How does an antibody grip a surface made largely of β-strands, where greasy and aromatic side chains sit among charged ones and exposed backbone groups? Covering the nonpolar parts pays, but each polar group that loses its water needs a new partner. That is the problem posed by this site on an IrrE N-terminal-like domain-containing protein from Clostridium.

The target, possibly one domain of the full protein: MNIKQEKRARNWAYEKLIGIVELINAYKKGVQDKHELADYLGVTEVFLEEAISYYHSKYGVNYRIDNYVVYFDPLAILEIF

The starting antibody Fv: VH: QVQLQQSGAELVKPGASVKLSCKASGYTFTDHPIYWVKQRPGQGLEWIGEIKPKNGKANFNEKFKSKATLTVDKSSSTAYMQLSSLTSEDSAVYYCTRPGINDYWGQGTLVTVSA VL: DIQMTQSPASLSVSVGETVTITCRASENIIYYLAWYQQKQGKSPQLLVYAAMILADGVPSRFSGSGSGTQYSLKINSLQSEDFGSYYCQHKTRGTSTFGGGTKLEIK

Here is the predicted structure of the unmutated complex.
């Protein structure tokens, strides 16, 4: 497997295991601590940090969906009323 | 099109009370809070408080807790602010606003407190 | 209540210049920061929400930045219609505070 294929497989795993919608769902349940968030998602803190960094490179500083804004560095989920 | 239509100017005497209205249209009234904001002539903006139309609960800036009372009438999609024990310091323009991704402001109501 | 310290209180600048206005919050406000422009005799108009996101119809010469307790509004290549007053606002569920304002005047 070459370097490009390894990166695509890793990026697929980030999106498969840590969806942006699931980050918002964790926020709705009051999960905000990185340790609790990793537990909620069923991943390690290292994998979570890598996934957030991936989303930062993919979407830039933030991502807006519905009435939520997700900032990636540092991770924050804002609800806009 | 979202609109917040405020009641007309008020000329009132010290010690009296006044009730200002803010009629909302163009959106689901119970989905958003209503903020009230004070601006004295030549001065900045002061947040007075908010009311949530869904349950009628209000929160206030500590400065205004004893001055302002916030209510809503869901059936008419109207928010109200009553200002009590008026003094010259209460002479200002008062705005209602609906915060959100698209922020909407009423046109303001001028209150003049004069003997 | 959260305190918002806005600076400078006033600026005298020429068309074409770049302006930066800052707000400092007394505690971390986690991007819950808005910027407003107010022309004399008018209601305030939203420029930026969630610290960095431009409101609809706002020219790209406006930009917001910052995180934590420190936030800024930048106006590149100032236009004649940009003169007026500017306010930052912290707003979340149940609470809000405005900064003291910045009056932007033509030099």
């Amino acid at each position: 497997m070459n370097i490009k294929q390894e990166k695509r497989a890793r990026n697929w795993a980030y999106e498969k295991l840590i969806g942006i919608v699931e980050l918002i769902n964790a926020y709705k349940k009051g999960v905000q601590d990185k340790h609790e968030l990793a537990d909620y998602l069923g991943v390690t803190e290292v994998f979570l940090e890598e996934a957030i960094s991936y989303y930062h490179s993919k979407y830039g500083v933030n991502y807006r969906i519905d009435n939520y804004v997700v900032y990636f560095d540092p991770l924050a989920i804002l609800e806009i009323f | 099109q979202v609109q917040l239509q405020q009641s007309g100017a008020e000329l009132v005497k010290p010690g009296a009370s006044v009730k200002l209205s803010c009629k909302a249209s163009g959106y689901t009234f119970t989905d958003h809070p209503i903020y009230w904001v004070k601006q004295r002539p030549g001065q900045g903006l002061e947040w007075i408080g908010e009311i949530k139309p869904k349950n009628g609960k209000a929160n206030f800036n500590e400065k205004f807790k004893s001055k302002a009372t916030l209510t809503v009438d869901k059936s008419s999609s109207t928010a109200y602010m009553q200002l009590s024990s008026l003094t010259s310091e209460d002479s200002a323009v008062y705005y209602c606003t609906r915060p959100g991704i698209n922020d909407y402001w009423g046109q303001g109501t001028l209150v003049t407190v004069s003997a | 209540d959260i305190q918002m310290t806005q600076s400078p209180a006033s600026l005298s600048v020429s068309v074409g210049e770049t302006v930066t206005i800052t707000c400092r919050a007394s505690e971390n406000i986690i991007y819950y920061l808005a910027w407003y422009q107010q022309k004399q005799g008018k209601s305030p108009q939203l420029l930026v929400y969630a610290a960095m996101i431009l409101a609809d119809g706002v020219p790209s010469r406006f930009s917001g930045s910052g995180s934590g307790t420190q936030y800024s509004l930048k106006i590149n290549s100032l236009q004649s219609e940009d003169f007026g007053s500017y306010y930052c606002q912290h707003k979340t569920r149940g609470t809000s505070t405005f900064g003291g304002g910045t009056k932007l005047e033509i030099k």

All structures and binding effects here are computed predictions, and none has been measured. Binder residues are marked HC (heavy chain) or LC (light chain), and unmarked residues are the target's. Numbering runs sequentially along each chain, not by an antibody scheme.

At the start, LC Tyr31 in CDR-L1 lies against the target's Tyr71, Ala76 and Leu78, and LC Tyr32 also covers Leu78. CDR-L2 meets Val69 and Tyr71, while framework residue LC Tyr49 hydrogen-bonds to Arg64. HC Ile101 rests on Ile80, and HC Pro33 and LC Arg93 touch Phe81. Each step is compared with the incumbent, the best design so far.

Step 1 combines LC isoleucine 30 to methionine with LC methionine 52 to tryptophan. Predicted direction of binding: sharply downward. In the incumbent, LC Ile30 in CDR-L1 only grazes Ala76 and Leu78, while LC Met52 in CDR-L2 leans on Tyr71. The variant cannot be placed reliably on the target. The bulky indole may crowd Tyr71, but the two effects cannot be separated, and neither change is kept.

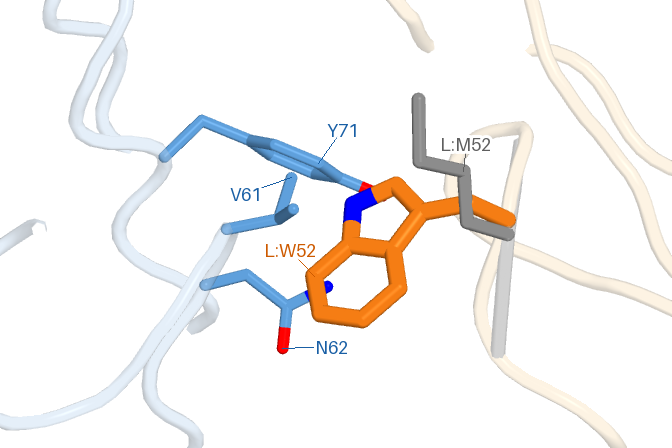
LC methionine 52 to tryptophan, overlaid on the earlier pose near target Val61, Asn62 and Tyr71, with the old side chain gray, the new one orange and the target's residues blue. These views use one predicted model apiece and draw its polar contacts as dashes; the text counts only contacts that most of the models share.

In step 2, if LC isoleucine 30 to glutamine is engineered in alone, the target is expected to find the antibody a looser partner. The isoleucine's contacts are marginal and the variant's geometry is uncertain, so contacts explain little here. Perhaps the branched nonpolar side chain helps shape CDR-L1. Isoleucine stays.

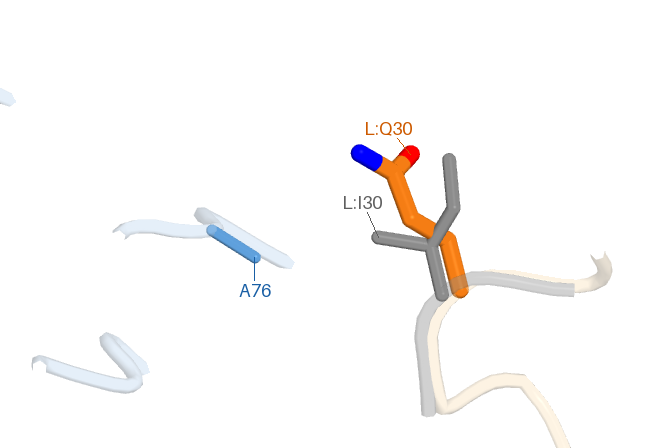
LC isoleucine 30 to glutamine, beside target Ala76.

Step 3, LC tyrosine 31 to aspartate, makes for a much worse predicted binder. The tyrosine covers Tyr71, Ala76 and Leu78 and hydrogen-bonds to the backbone of Asp73, whereas aspartate yields no trustworthy complex. A short carboxylate probably covers too little of this nonpolar patch and is costly to strip of water. The change is dropped.

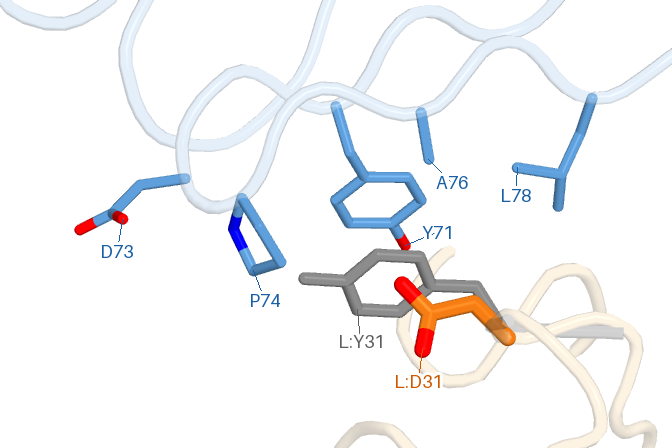
LC tyrosine 31 to aspartate, overlaid on the earlier pose with target Tyr71, Asp73, Pro74, Ala76 and Leu78.

For step 4, LC tyrosine 31 to leucine, we'd expect binding far weaker than the incumbent's. Again no dependable arrangement emerges, although leucine is uncharged and hydrophobic. That suggests the patch asks for something more specific, such as the flat ring or the hydrogen bond to Asp73. Tyrosine is retained.

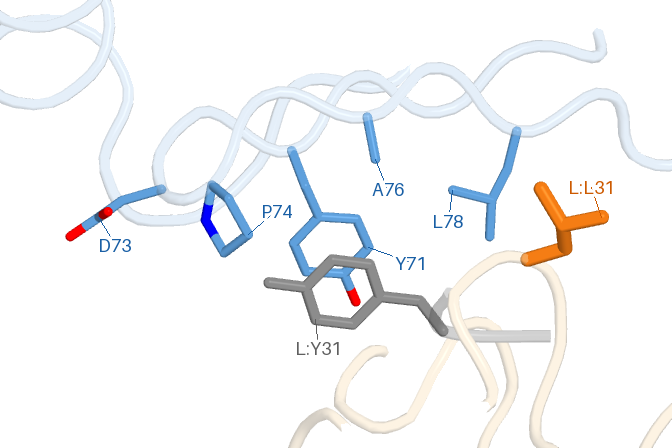
LC tyrosine 31 to leucine, superimposed on the earlier pose near target Tyr71, Asp73, Ala76 and Leu78.

Step 5 is LC arginine 93 to asparagine, in CDR-L3. Predicted shift in binding: essentially none. Arginine forms a salt bridge with Glu79 and lies against Phe81, while asparagine merely brushes Phe81. The ion pair apparently adds little, as often happens when water competes for both charges. With nothing gained, the incumbent stands.

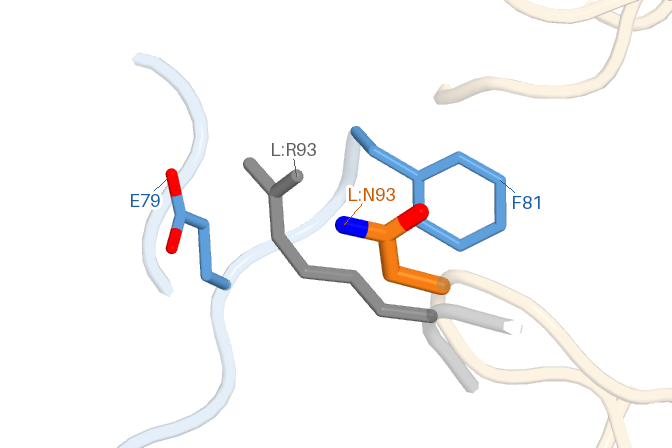
LC arginine 93 to asparagine, with target Glu79 and Phe81.

If LC methionine 52 to lysine goes in, as it does in step 6, the prediction is a far looser partner. Methionine lies against the ring of Tyr71, and the lysine variant has no well-defined binding mode. The side chains are similar in reach and flexibility, so the added charge is the likely problem. Methionine remains.

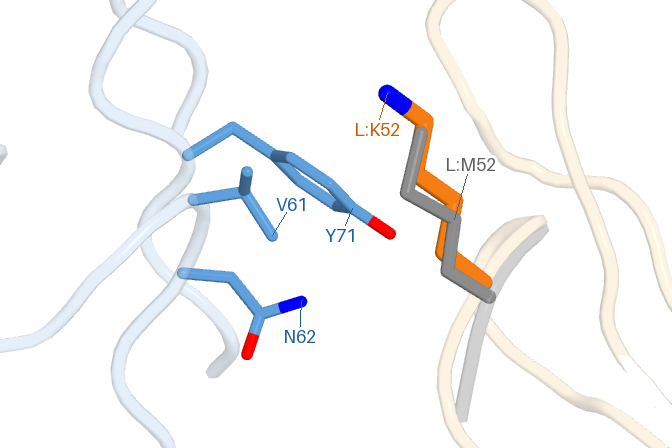
LC methionine 52 to lysine, near target Val61, Asn62 and Tyr71.

Step 7 pairs LC tyrosine 32 to arginine with LC methionine 52 to glutamine, and makes for a roughly unchanged binder in the model. In CDR-L1, LC Arg32 still covers Leu78 but lacks the tyrosine's hydrogen bond to the Glu79 backbone. LC Gln52 keeps the contact with Tyr71 and adds a backbone-mediated hydrogen bond to it. Both changes may be harmless, or a gain may cancel a loss. The pair is not adopted.

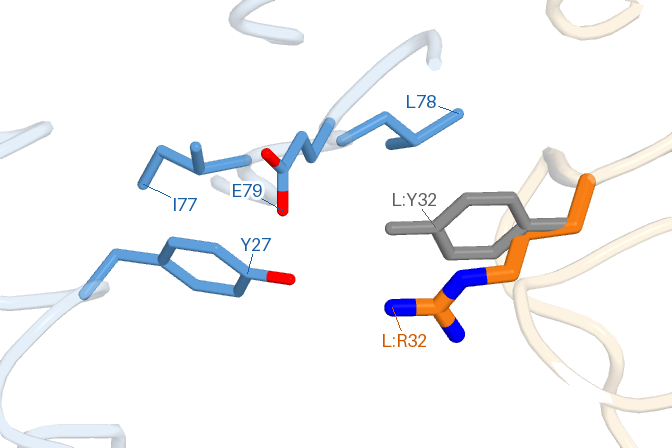
LC tyrosine 32 to arginine, with target Tyr27, Ile77, Leu78 and Glu79.

For the step 8 variant, LC tyrosine 31 to methionine, we'd expect much weaker binding than the incumbent's. The ring that covers Tyr71, Ala76 and Leu78 is gone, and the complex cannot be modelled with confidence. Charged, branched and flexible replacements all fare badly, which points to tyrosine's aromatic shape, its hydrogen bonding, or both. Tyrosine stays.

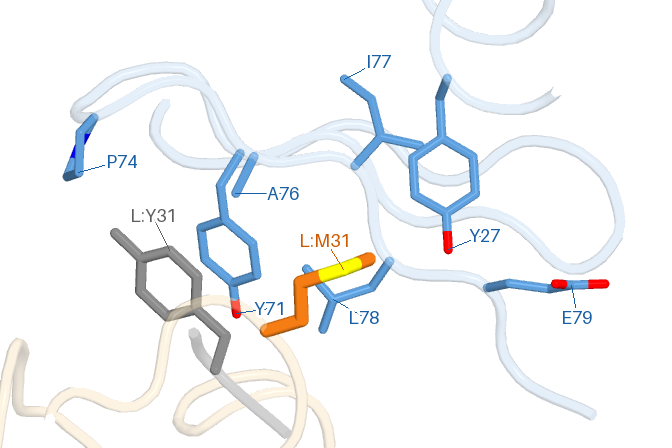
LC tyrosine 31 to methionine, overlaid on the earlier pose near target Tyr71, Pro74, Ala76 and Leu78.

Step 9 is LC isoleucine 53 to asparagine, in CDR-L2. Predicted direction of binding: upward. Isoleucine rests on Val69, whereas asparagine hydrogen-bonds to Asn62, and elsewhere HC Ile101 picks up contact with Arg64. An amide can both donate and accept hydrogen bonds, so it plausibly suits this polar neighbor better than a hydrocarbon does. This variant becomes the incumbent.

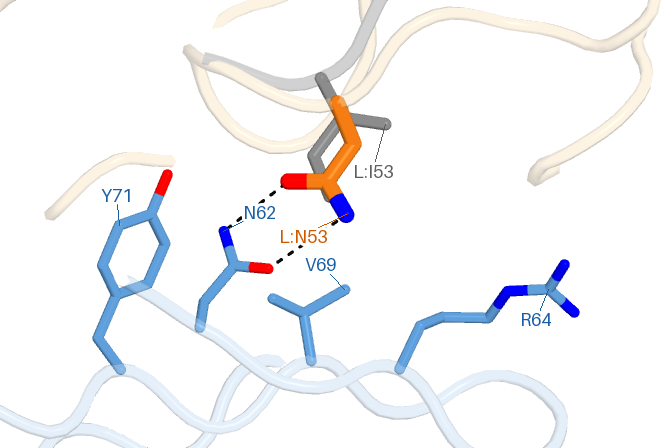
LC isoleucine 53 to asparagine, among target Asn62, Arg64, Val69 and Tyr71.

In step 10, if HC isoleucine 101 to glutamate is built into CDR-H3, the target is predicted to find it a much looser partner. Isoleucine nestles against Arg64, Asn67 and Ile80. Glutamate could in principle pair with Arg64, yet no convincing complex results. Nonpolar coverage seems to matter more here than an opposite charge, and the change is discarded.

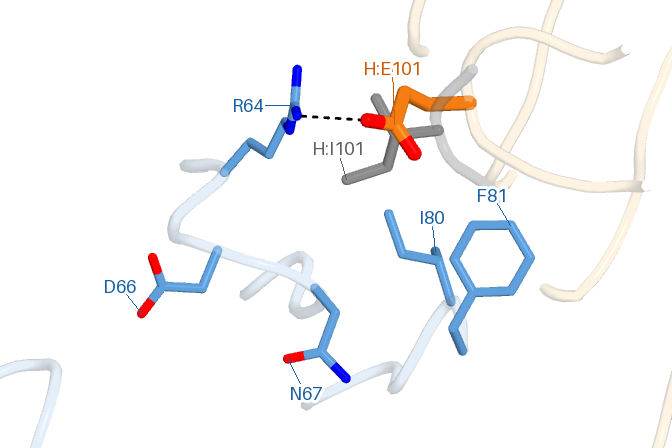
HC isoleucine 101 to glutamate, near target Arg64, Asp66, Asn67, Ile80 and Phe81.

Step 11, HC tyrosine 35 to aspartate together with LC tyrosine 32 to arginine, makes for a better predicted binder. LC Arg32 stays on Leu78 and hydrogen-bonds to the backbone of Ile77, where the tyrosine reaches that of Glu79. LC Tyr31 loses its contact with Leu78. HC position 35, in CDR-H1, has no consistent target contact with either side chain, so contacts cannot explain any part it plays. The arginine also appears in the neutral step 7 and is never tested alone, so neither change can claim the gain. Both are carried forward alongside LC Asn53.

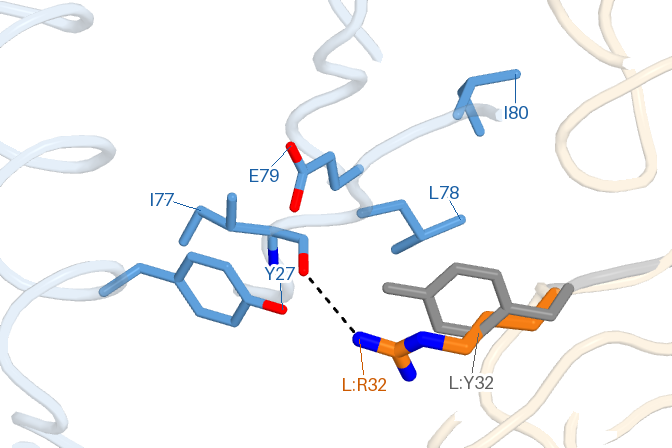
LC tyrosine 32 to arginine, with target Tyr27, Ile77, Leu78, Glu79 and Ile80.

For step 12, HC isoleucine 101 to tryptophan, we'd expect stronger binding than the incumbent's. In this background isoleucine touches Arg64 and Ile80. Tryptophan keeps both and extends to Asn67, Val69 and Phe81, while Phe81 trades contact with HC Pro99 for HC His32. The broad indole probably fills space that isoleucine leaves open, and aromatic faces generally sit well against arginine. Tryptophan joins the incumbent.

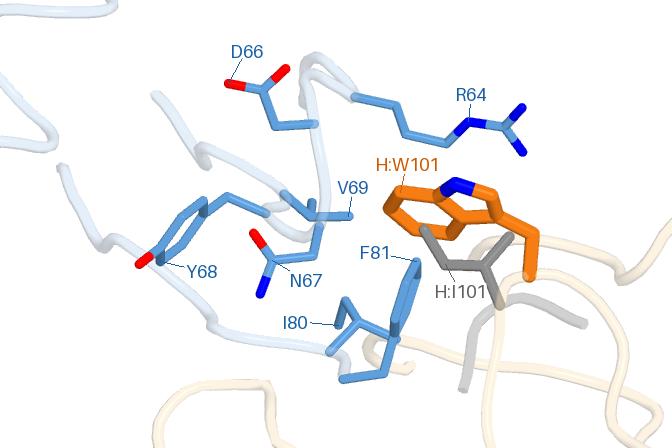
HC isoleucine 101 to tryptophan, among target Arg64, Asn67, Val69, Ile80 and Phe81.

Step 13 is HC tryptophan 101 to glutamate. Computed direction of binding: steeply downward. Glutamate does touch Arg64 and form a salt bridge with it, but gives up Asn67, Val69, Ile80 and Phe81. The surroundings shift too. LC Tyr49 loses its hydrogen bond to Arg64, and LC Tyr31 gains contact with Ala76. Phe81 leaves HC His32 and HC Pro33, meeting LC Ala34 and making a backbone-to-backbone hydrogen bond with HC Gly100. These new contacts apparently cannot repay the lost packing, so tryptophan stays.

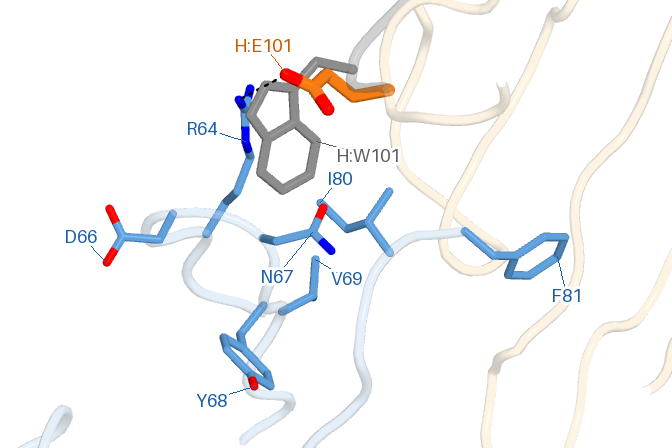
HC tryptophan 101 to glutamate, with target Arg64, Asp66, Asn67, Val69, Ile80 and Phe81.

If HC tryptophan 101 to threonine is introduced, in step 14, the target is expected to get a far looser partner. Threonine hydrogen-bonds to Arg64 and touches both it and Ile80, but falls short of Asn67, Val69 and Phe81. Since it is uncharged, this suggests that lost nonpolar surface is costly in itself. The incumbent holds.

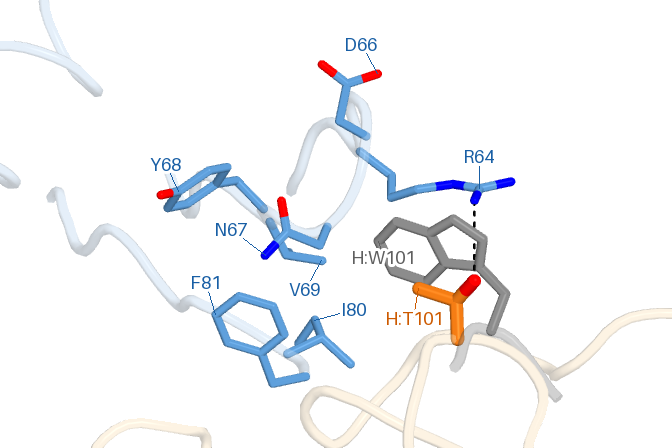
HC tryptophan 101 to threonine, near target Arg64, Asn67, Val69, Ile80 and Phe81.

Step 15, HC proline 99 to arginine plus LC tyrosine 49 to aspartate, makes for a much worse binder by prediction. HC Pro99 in CDR-H3 only skims Phe81, whereas LC Tyr49 hydrogen-bonds to Arg64 and lies across Arg64, Val69 and Ile80. The variant has no reliable placement. Losing that ring could open a gap, and replacing proline could loosen the loop, but the blame cannot be assigned. Neither change is kept.

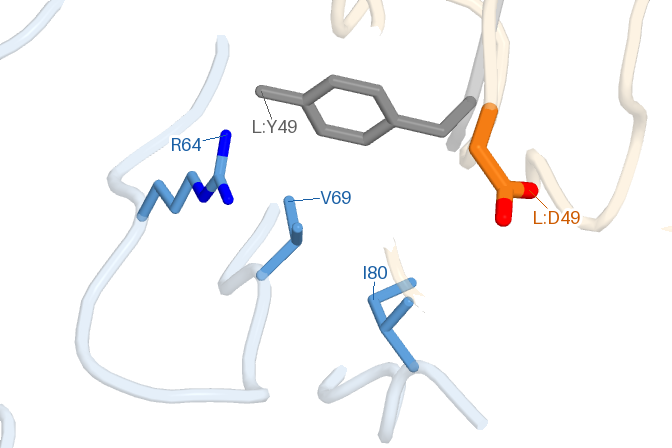
LC tyrosine 49 to aspartate, beside target Arg64, Val69 and Ile80.

The best design overall is the one from step 12. It carries LC isoleucine 53 to asparagine, HC tyrosine 35 to aspartate, LC tyrosine 32 to arginine and HC isoleucine 101 to tryptophan. It is predicted to bind far better than the start, and its interface is modelled with confidence.

Its sequences: VH: QVQLQQSGAELVKPGASVKLSCKASGYTFTDHPIDWVKQRPGQGLEWIGEIKPKNGKANFNEKFKSKATLTVDKSSSTAYMQLSSLTSEDSAVYYCTRPGWNDYWGQGTLVTVSA VL: DIQMTQSPASLSVSVGETVTITCRASENIIYRLAWYQQKQGKSPQLLVYAAMNLADGVPSRFSGSGSGTQYSLKINSLQSEDFGSYYCQHKTRGTSTFGGGTKLEIK

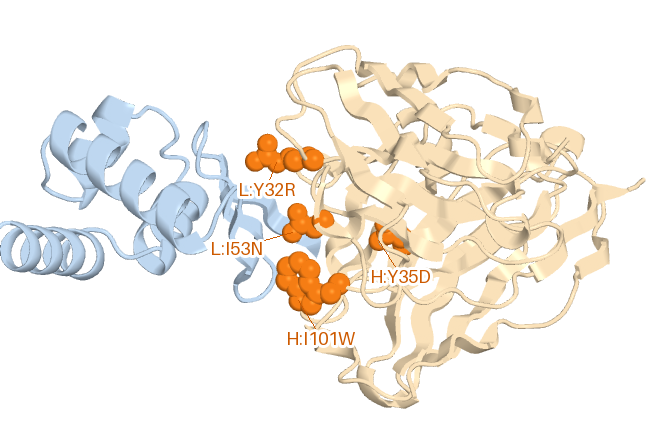
The whole final complex, with the target pale blue, the binder pale orange and the side chains that differ from the start as orange spheres.

For this target, the predictions favor aromatic side chains over two patches. One takes tyrosine at LC 31, against Tyr71 and Pro74 and hydrogen-bonded to the Asp73 backbone. The other takes tryptophan at HC 101, spanning Arg64, Asn67, Val69, Ile80 and Phe81. LC Tyr49 shares that second patch and looks worth keeping, though it is only changed as part of a pair. HC His32 and HC Pro33 add cover on Phe81.

Around these, the predictions favor asparagine at LC 53 facing Asn62, isoleucine over glutamine at LC 30, and a slender, uncharged side chain at LC 52 on Tyr71. Arginine at LC 32 and aspartate at HC 35 are supported as a pair, while the salt bridge from LC 93 appears optional. They argue against lysine at LC 52, against nonaromatic replacements at LC 31, and against trading broad packing at HC 101 for a salt bridge or hydrogen bond to Arg64.